Mutating a minibinder against YoeB

The target is the putative mRNA interferase YoeB.

Target sequence: MNFATRLDLNKRPKKKAKSKTRRESVFQTEFREDLKYWVETDRKAALRIFQLIEAIMRDPFQGIGKPEPLKFLGSGVWSRRITQEHRIVYVVGHERVDFVQARYHY

Starting binder sequence: MKIKDLKGLDFRNEKNPEIIADFMFDILDKASGEDLEEFLKKNPDYREVYLSFIEFIEKDEKDF

Here is the predicted structure of the unmutated complex.
């Protein structure tokens, strides 16, 4: 009787360990132009940018490329390293990540 | 967007950067809101082209 009911309390979806919910990705015009530049000039950098995008969408605050907040540019603005000279710049919102730039650094 | 027919697309032989960029944006657009690895598992045609892209980049470096 109550035996199954008490076990059912543990079935309630209180703890969602799955990371199924993801933010939407938005690629702004400058980012698209920057990625095309890398495809044309250094395909290794283009591949790394692709890997960085995937890592950012899994966890925008931790991972490869030394994630760094760029507080002087605004709340939620972050960067990750493509190379020593170049960065991805992205803005983390509640339900989306906007990819702004993939060339040069601040 | 222009890549409707993935059959026969093989980036180990395709060197045109415009076609490569078009594929990269197409796959990013179609996987939007989804884990890219999970998208590729569900879409083996895209996965094959994606892997040929990875191999193309690695092969191109060796031809220096």
């Amino acid at each position: 009787m109550n035996f199954a009911t008490r076990l059912d309390l543990n079935k309630r979806p209180k703890k969602k360990a799955k990371s199924k919910t993801r933010r939407e990705s938005v690629f702004q015009t400058e980012f698209r132009e920057d990625l095309k530049y890398w495809v044309e000039t250094d395909r290794k950098a283009a591949l790394r940018i692709f890997q960085l995008i995937e890592a950012i969408m899994r966890d925008p605050f931790q991972g490869i490329g030394k994630p760094e907040p760029l507080k002087f540019l605004g709340s939620g603005v972050w960067s990750r390293r493509i190379t020593q000279e170049h960065r991805i710049v992205y803005v983390v919102g509640h339900e989306r990540v906007d990819f702004v730039q993939a060339r040069y650094h601040y | 967007m222009k890549i409707k027919d993935l059959k026969g697309l093989d980036f180990r032989n395709e060197k045109n950067p415009e076609i490569i960029a078009d594929f990269m944006f197409d796959i990013l657009d179609k996987a939007s809101g989804e884990d890219l690895e999970e998208f590729l598992k569900k879409n083996p045609d895209y996965r094959e082209v994606y892997l040929s892209f990875i191999e193309f980049i690695e092969k191109d470096e060796k031809d220096f």

All structures and binding outcomes described here come from computational prediction, and none has been measured.

The first variant changes binder glutamate 34 to aspartate, glutamate 37 to asparagine and phenylalanine 56 to tryptophan. Glu34 has no steady partner, Glu37 grazes target Glu54 and Arg58, and Phe56 grazes target Arg43. Predicted binding is about the same, so the start remains the incumbent, the best design so far. Trp56 meets target Val39 and Arg43, but the binder shifts and loses a salt bridge to target Arg58, perhaps cancelling the gain.

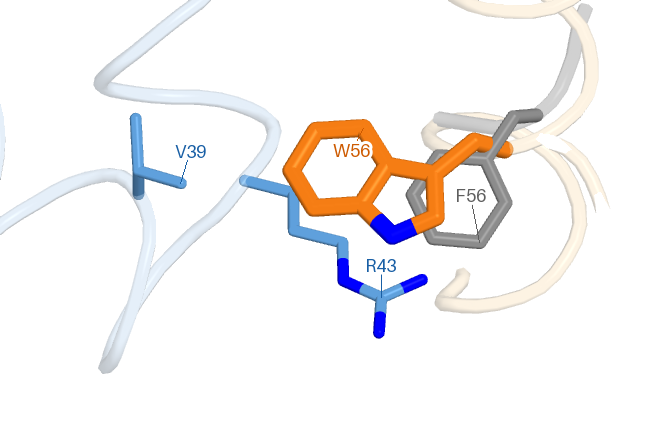
Phenylalanine 56 (gray) to tryptophan (orange), with target Val39 and Arg43 in blue. Throughout, dashed lines are the polar contacts of just the one model drawn; the text follows the consensus of the predictions, so the two can differ.

Next, methionine 24 goes to phenylalanine, serine 32 to asparagine and phenylalanine 56 to tyrosine. Met24, in helix 1, lies against target Leu35, Ala46 and Phe50, while Ser32 hydrogen-bonds to target Ser25. The set is expected to make little difference. Tyr56 settles against target Arg43, possibly offsetting the lost Leu35 contact and hydrogen bond.

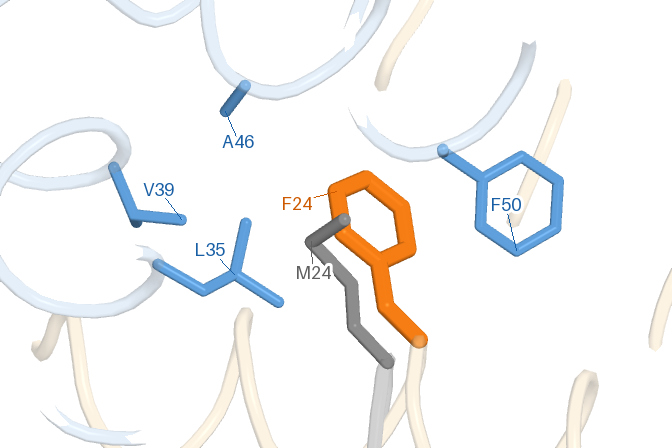
Methionine 24 to phenylalanine, among target Leu35, Val39, Ala46 and Phe50.

The third variant takes methionine 24 to valine, aspartate 35 to glutamine and glutamate 61 to aspartate. Asp35 forms the salt bridge with target Arg58, and Glu61 touches target Lys44. This variant is predicted to bind more weakly. It cannot be placed reliably on the target, so valine's shorter reach and the missing charge are only possible causes.

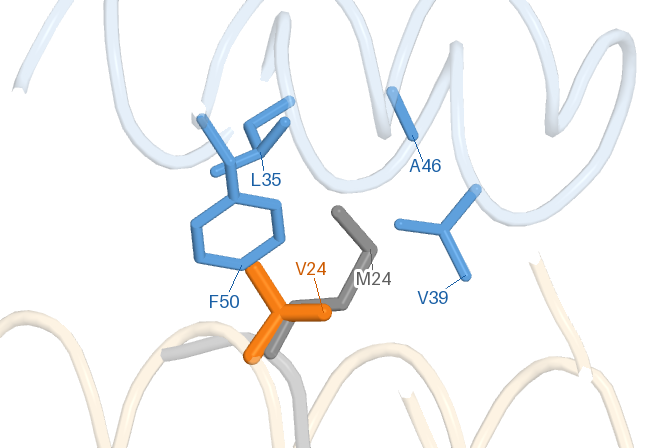
Methionine 24 to valine, with target Leu35, Val39, Ala46 and Phe50.

Still from the start, phenylalanine 25, isoleucine 27 and isoleucine 57 each change to leucine. On the target, the first touches Arg32 and Leu35, the second Phe50, and the third Arg43 and Leu47. Predicted to bind more tightly, this variant becomes the incumbent. Leu25 adds target Phe27 to its partners, and binder Ala21 reaches target Leu35. A smaller residue at 25 may seat helix 1 better, though any of the three leucines could be responsible.

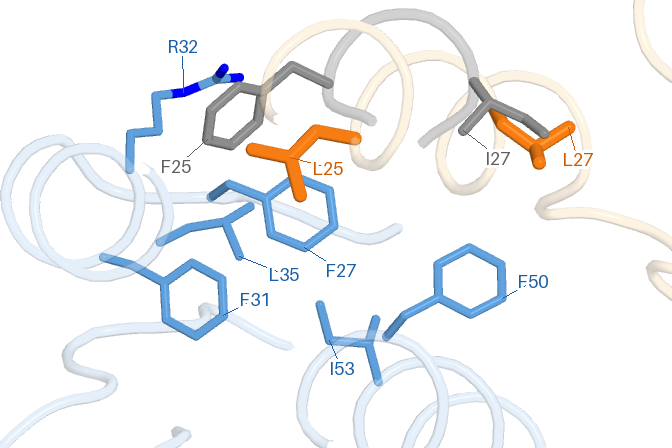
Phenylalanine 25 and isoleucine 27 to leucine, near target Phe27, Arg32, Leu35 and Phe50.

Within helix 1, proline 17 now goes to methionine, glutamate 18 to glutamine and aspartate 29 to alanine. Pro17 rests on target Val39 and Glu40, Glu18 pairs with target Lys36, and Asp29 brushes target Ser25. Predicted binding holds level. The binder shifts, its Asp22 takes over the Lys36 salt bridge, and Ala29 meets target Phe27, but lost hydrophobic contacts elsewhere may balance these gains.

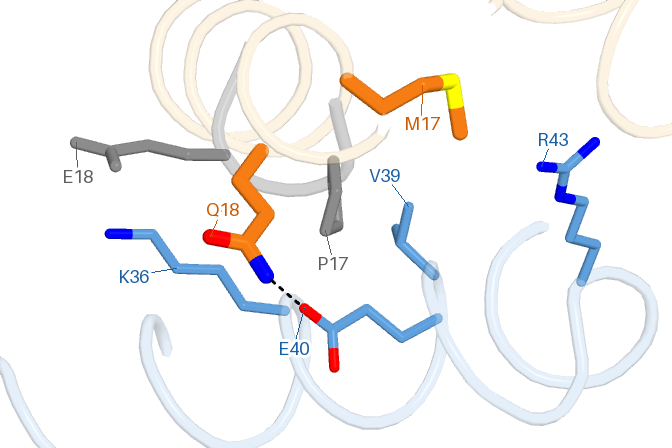
Proline 17 to methionine and glutamate 18 to glutamine, beside target Lys36, Val39 and Glu40.

Another variant changes lysine 15 to isoleucine, leucine 25 to tyrosine and leucine 57 to phenylalanine. Lys15 has no lasting contact, Leu25 sits among target Phe27, Arg32 and Leu35, and Leu57 touches target Leu47. These mutations are expected to hurt. No dependable bound arrangement emerges, so crowding by the two rings remains a guess.

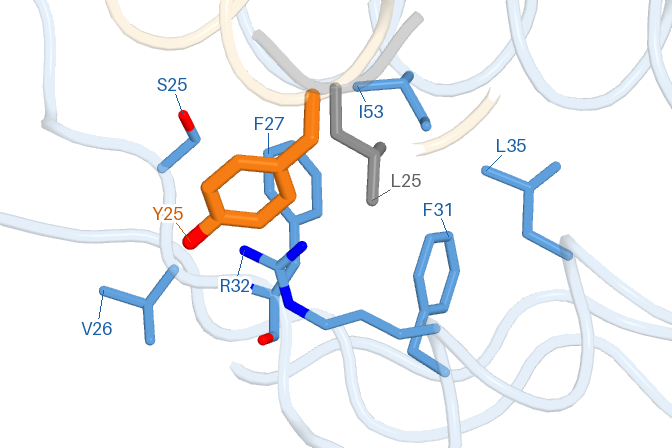
Leucine 25 to tyrosine, overlaid on the incumbent's pose near target Phe27, Phe31, Arg32 and Leu35.

The seventh variant takes isoleucine 20 to methionine, leucine 25 back to phenylalanine and leucine 36 to asparagine. Ile20 touches target Val39, and Leu36, in helix 2, covers target Phe50 and Glu54. The result is predicted to bind more weakly. Met20 and Phe25 keep their positions' contacts, but polar Asn36 leaves Phe50, a plausible cost. Binder Ala21 also parts from target Leu35.

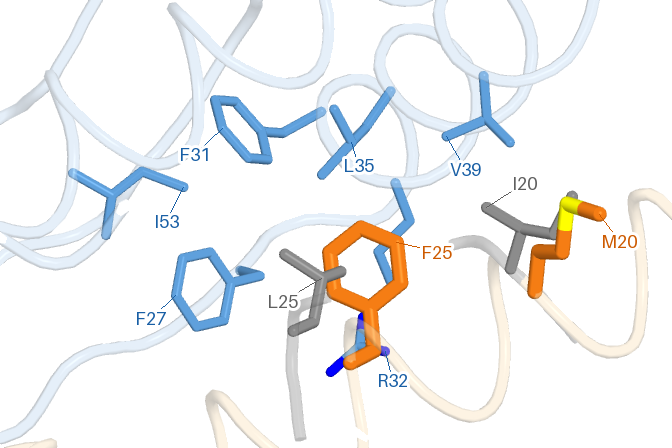
Leucine 25 to phenylalanine and isoleucine 20 to methionine, with target Phe27, Phe31, Leu35 and Val39.

Next come alanine 21 to methionine, leucine 25 to tryptophan and leucine 28 to methionine. Ala21 and Leu25 share target Leu35, while Leu28 spans target Phe50, Ile53 and Glu54. The combination is expected to hurt. Trp25 reaches Phe50, but the binder shifts and Met28 retains only Ile53. The added bulk may unseat helix 1.

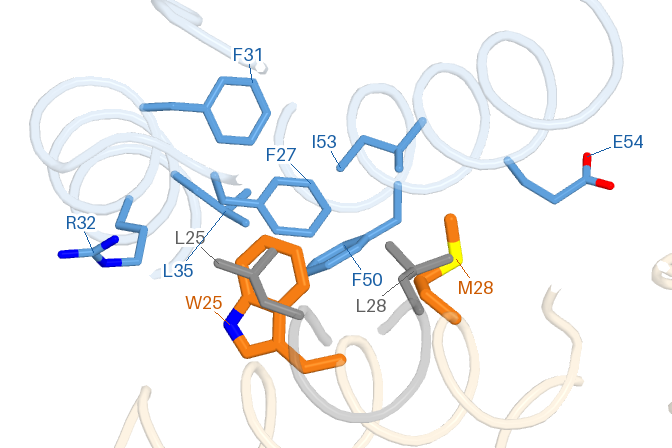
Leucine 25 to tryptophan and leucine 28 to methionine, facing target Phe27, Leu35, Phe50 and Ile53.

The ninth variant changes proline 17 to asparagine, leucine 28 to isoleucine and tyrosine 50 to valine. Pro17 touches target Val39 and Glu40, while Leu28 and Tyr50, the latter in helix 3, both contact target Phe50. The prediction is that it binds more weakly. Asn17 hydrogen-bonds to target Arg43 in a shifted pose, but binder positions 28, 50 and 53 all lose Phe50. Uncovering that ring is a likely cause.

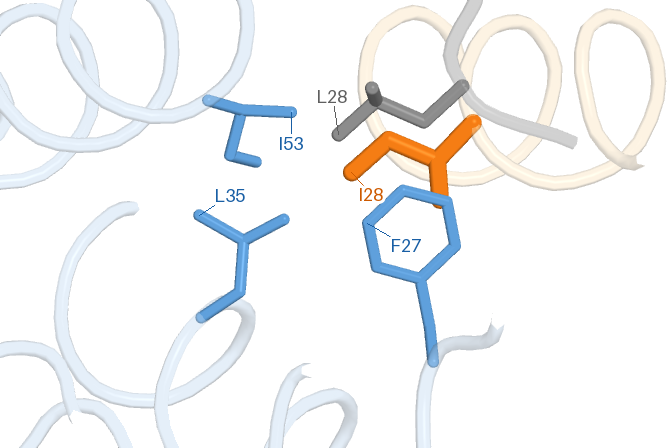
Leucine 28 to isoleucine near target Phe27, Leu35 and Ile53, with the old binder overlaid on the new pose.

Then leucine 36 goes to proline, phenylalanine 53 to methionine and phenylalanine 56 to tyrosine. Leu36 and Phe53 border target Phe50, and Phe56 lies against target Arg43. This variant is predicted to bind far more tightly and becomes the incumbent. Tyr56 adds a backbone hydrogen bond with Arg43, which binder Glu61 now touches too. Met53 keeps Phe50, while Pro36 holds only target Glu54. A better fit around Arg43 may contribute, although Tyr56 brought no net gain in the second variant.

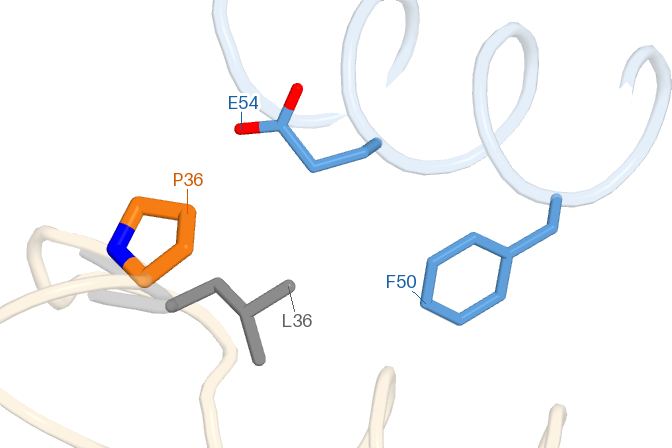
Leucine 36 to proline, beside target Phe50 and Glu54.

On this background, proline 17 changes to arginine, aspartate 60 to serine and glutamate 61 to lysine. Pro17 still rests on target Val39 and Glu40, and both acidic residues lie by target Arg43. The mutations are expected to hurt badly. The binder adopts a different pose, with Arg17 near Arg43 and Lys61 unengaged. Repulsion between positive charges is a reasonable explanation.

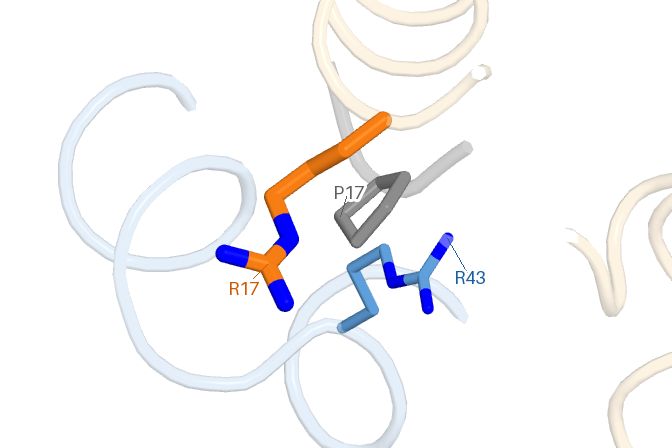
Proline 17 to arginine near target Arg43, with the old binder overlaid on the new pose.

The twelfth variant takes serine 32 to arginine and proline 36 back to leucine. Ser32, in a loop, now only skims target Arg23 and Met57, and Pro36 touches target Glu54. The pair is expected to help, making this the incumbent. Binder Arg32 hydrogen-bonds to the backbone of target Arg23 and lies along target Glu24, while Leu36 regains target Phe50. Either arginine's reach or the restored hydrophobic cover could explain the gain.

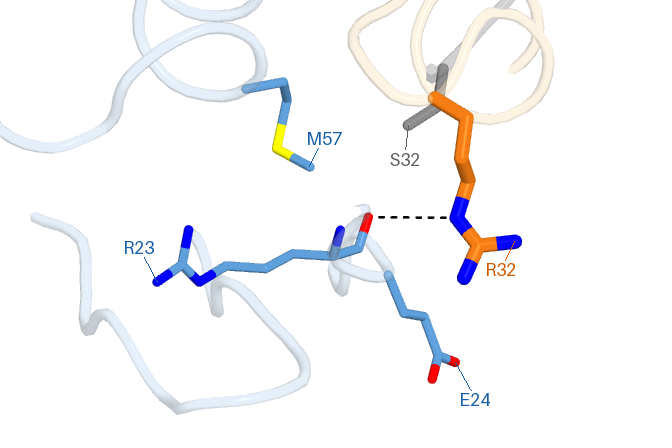
Serine 32 to arginine, with target Arg23, Glu24 and Met57.

Now leucine 25 goes to valine, leucine 28 to alanine and tyrosine 56 to phenylalanine. The leucines cover a patch including target Phe27, Leu35, Phe50 and Ile53, and Tyr56 holds target Arg43. Predicted binding is essentially unchanged. Phe56 keeps the backbone hydrogen bond, suggesting the hydroxyl is dispensable. Val25 retains only Phe27 and Ala28 makes only faint contact, a tolerance the contacts do not readily explain.

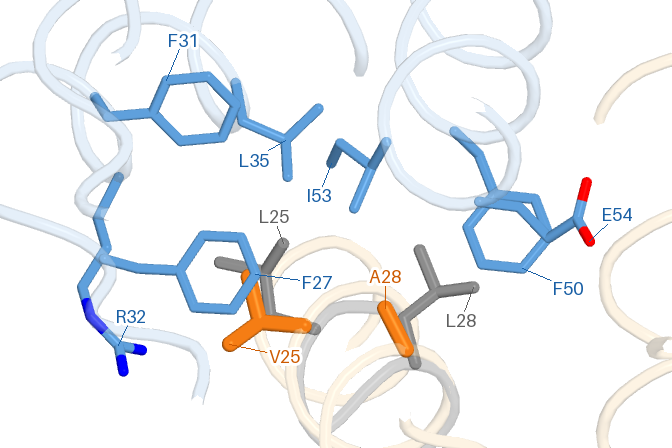
Leucine 25 to valine and leucine 28 to alanine, opposite target Phe27, Leu35, Phe50 and Ile53.

Another variant changes leucine 36 to aspartate and tyrosine 56 to aspartate. Leu36 contacts target Phe50 and Glu54, and Tyr56 contacts target Arg43. It is predicted to bind more weakly. Asp56 forms a salt bridge with Arg43, but Asp36 gives up Phe50 and puts a negative charge beside Glu54. Repulsion and lost packing probably outweigh the new bridge.

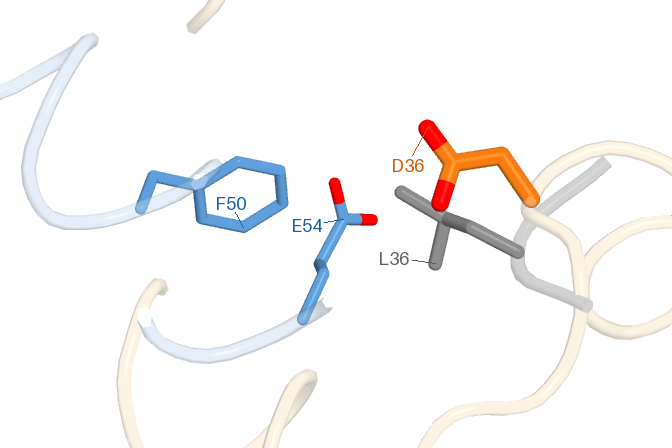
Leucine 36 to aspartate, beside target Phe50 and Glu54.

In helix 3, methionine 53 goes to isoleucine and leucine 57 to phenylalanine. Met53 touches target Phe50, and Leu57 touches target Arg43 and Leu47. This variant is predicted to bind far more weakly. Ile53 loses Phe50, and although Phe57 adds target Ala46, binder Met24, Glu58 and Glu61 each lose a contact. Isoleucine may lack the reach, and the ring may disturb its neighbors.

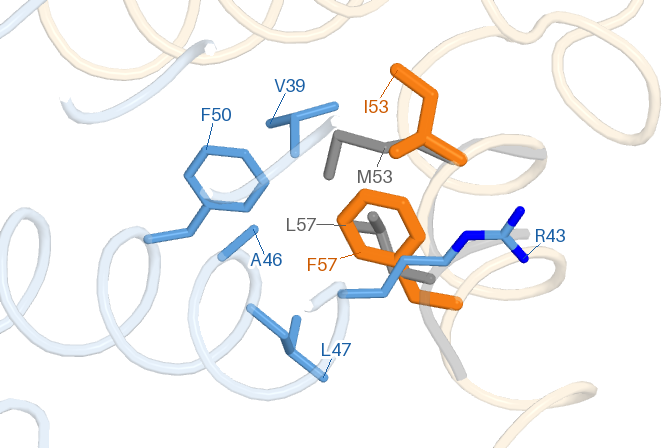
Leucine 57 to phenylalanine and methionine 53 to isoleucine, with target Arg43, Ala46, Leu47 and Phe50.

The sixteenth variant takes leucine 28 to threonine and glutamate 58 to lysine. Leu28 spans target Phe50, Ile53 and Glu54, and Glu58 touches target Leu47. The pair is expected neither to help nor to hurt. Thr28 keeps Ile53 and finds target Phe27, while Lys58 keeps Leu47, suggesting that this contact depends on the side chain's carbons more than its charge.

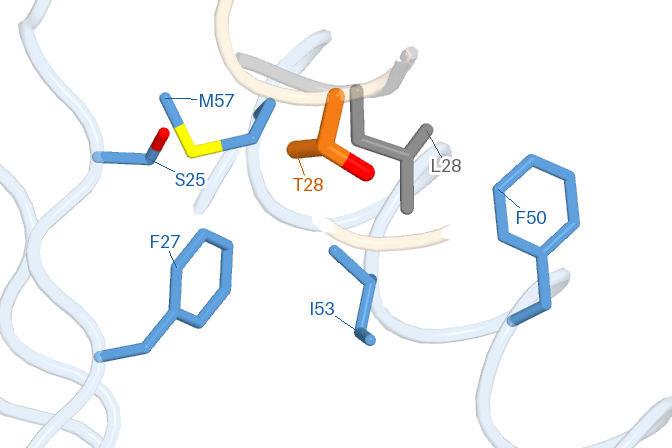
Leucine 28 to threonine near target Phe27, Phe50 and Ile53, with the old binder overlaid on the new pose.

The best design overall is the twelfth variant, predicted to bind far more tightly than the start. It carries forward Leu25, Leu27, Arg32, Met53, Tyr56 and Leu57.

Final binder sequence: MKIKDLKGLDFRNEKNPEIIADFMLDLLDKARGEDLEEFLKKNPDYREVYLSMIEYLEKDEKDF

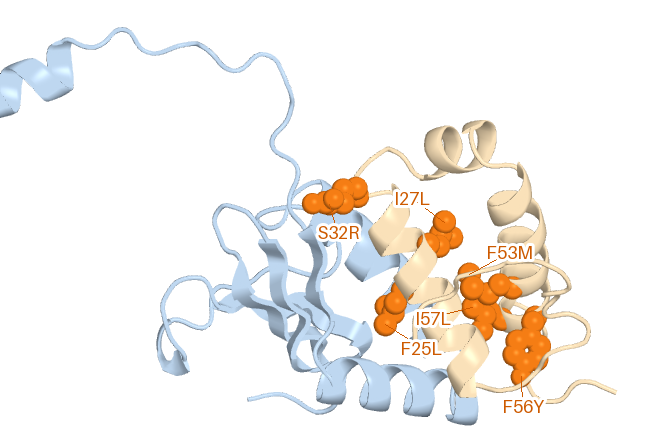
The final complex, with the target pale blue, the binder pale orange and side chains that differ from the start as orange spheres.

Because mutations always came in groups, preferences at single positions are inferences. The predictions favor hydrophobic cover for target Phe50, supplied by binder Met24, Leu27, Leu28, Leu36, Tyr50 and Met53, and for target Leu35, supplied by binder Ala21, Met24 and Leu25. Modest aliphatic side chains suit binder positions 25 and 57, and position 28 tolerates smaller ones. At the edges, the predictions favor an aromatic residue at 56 against target Arg43, arginine at 32 reaching target Arg23, and aspartate at 35 paired with target Arg58. They disfavor bulky rings at 25 and 57, polar or acidic residues at 36, valine at 24 or 50, isoleucine at 53, and added positive charge near target Arg43.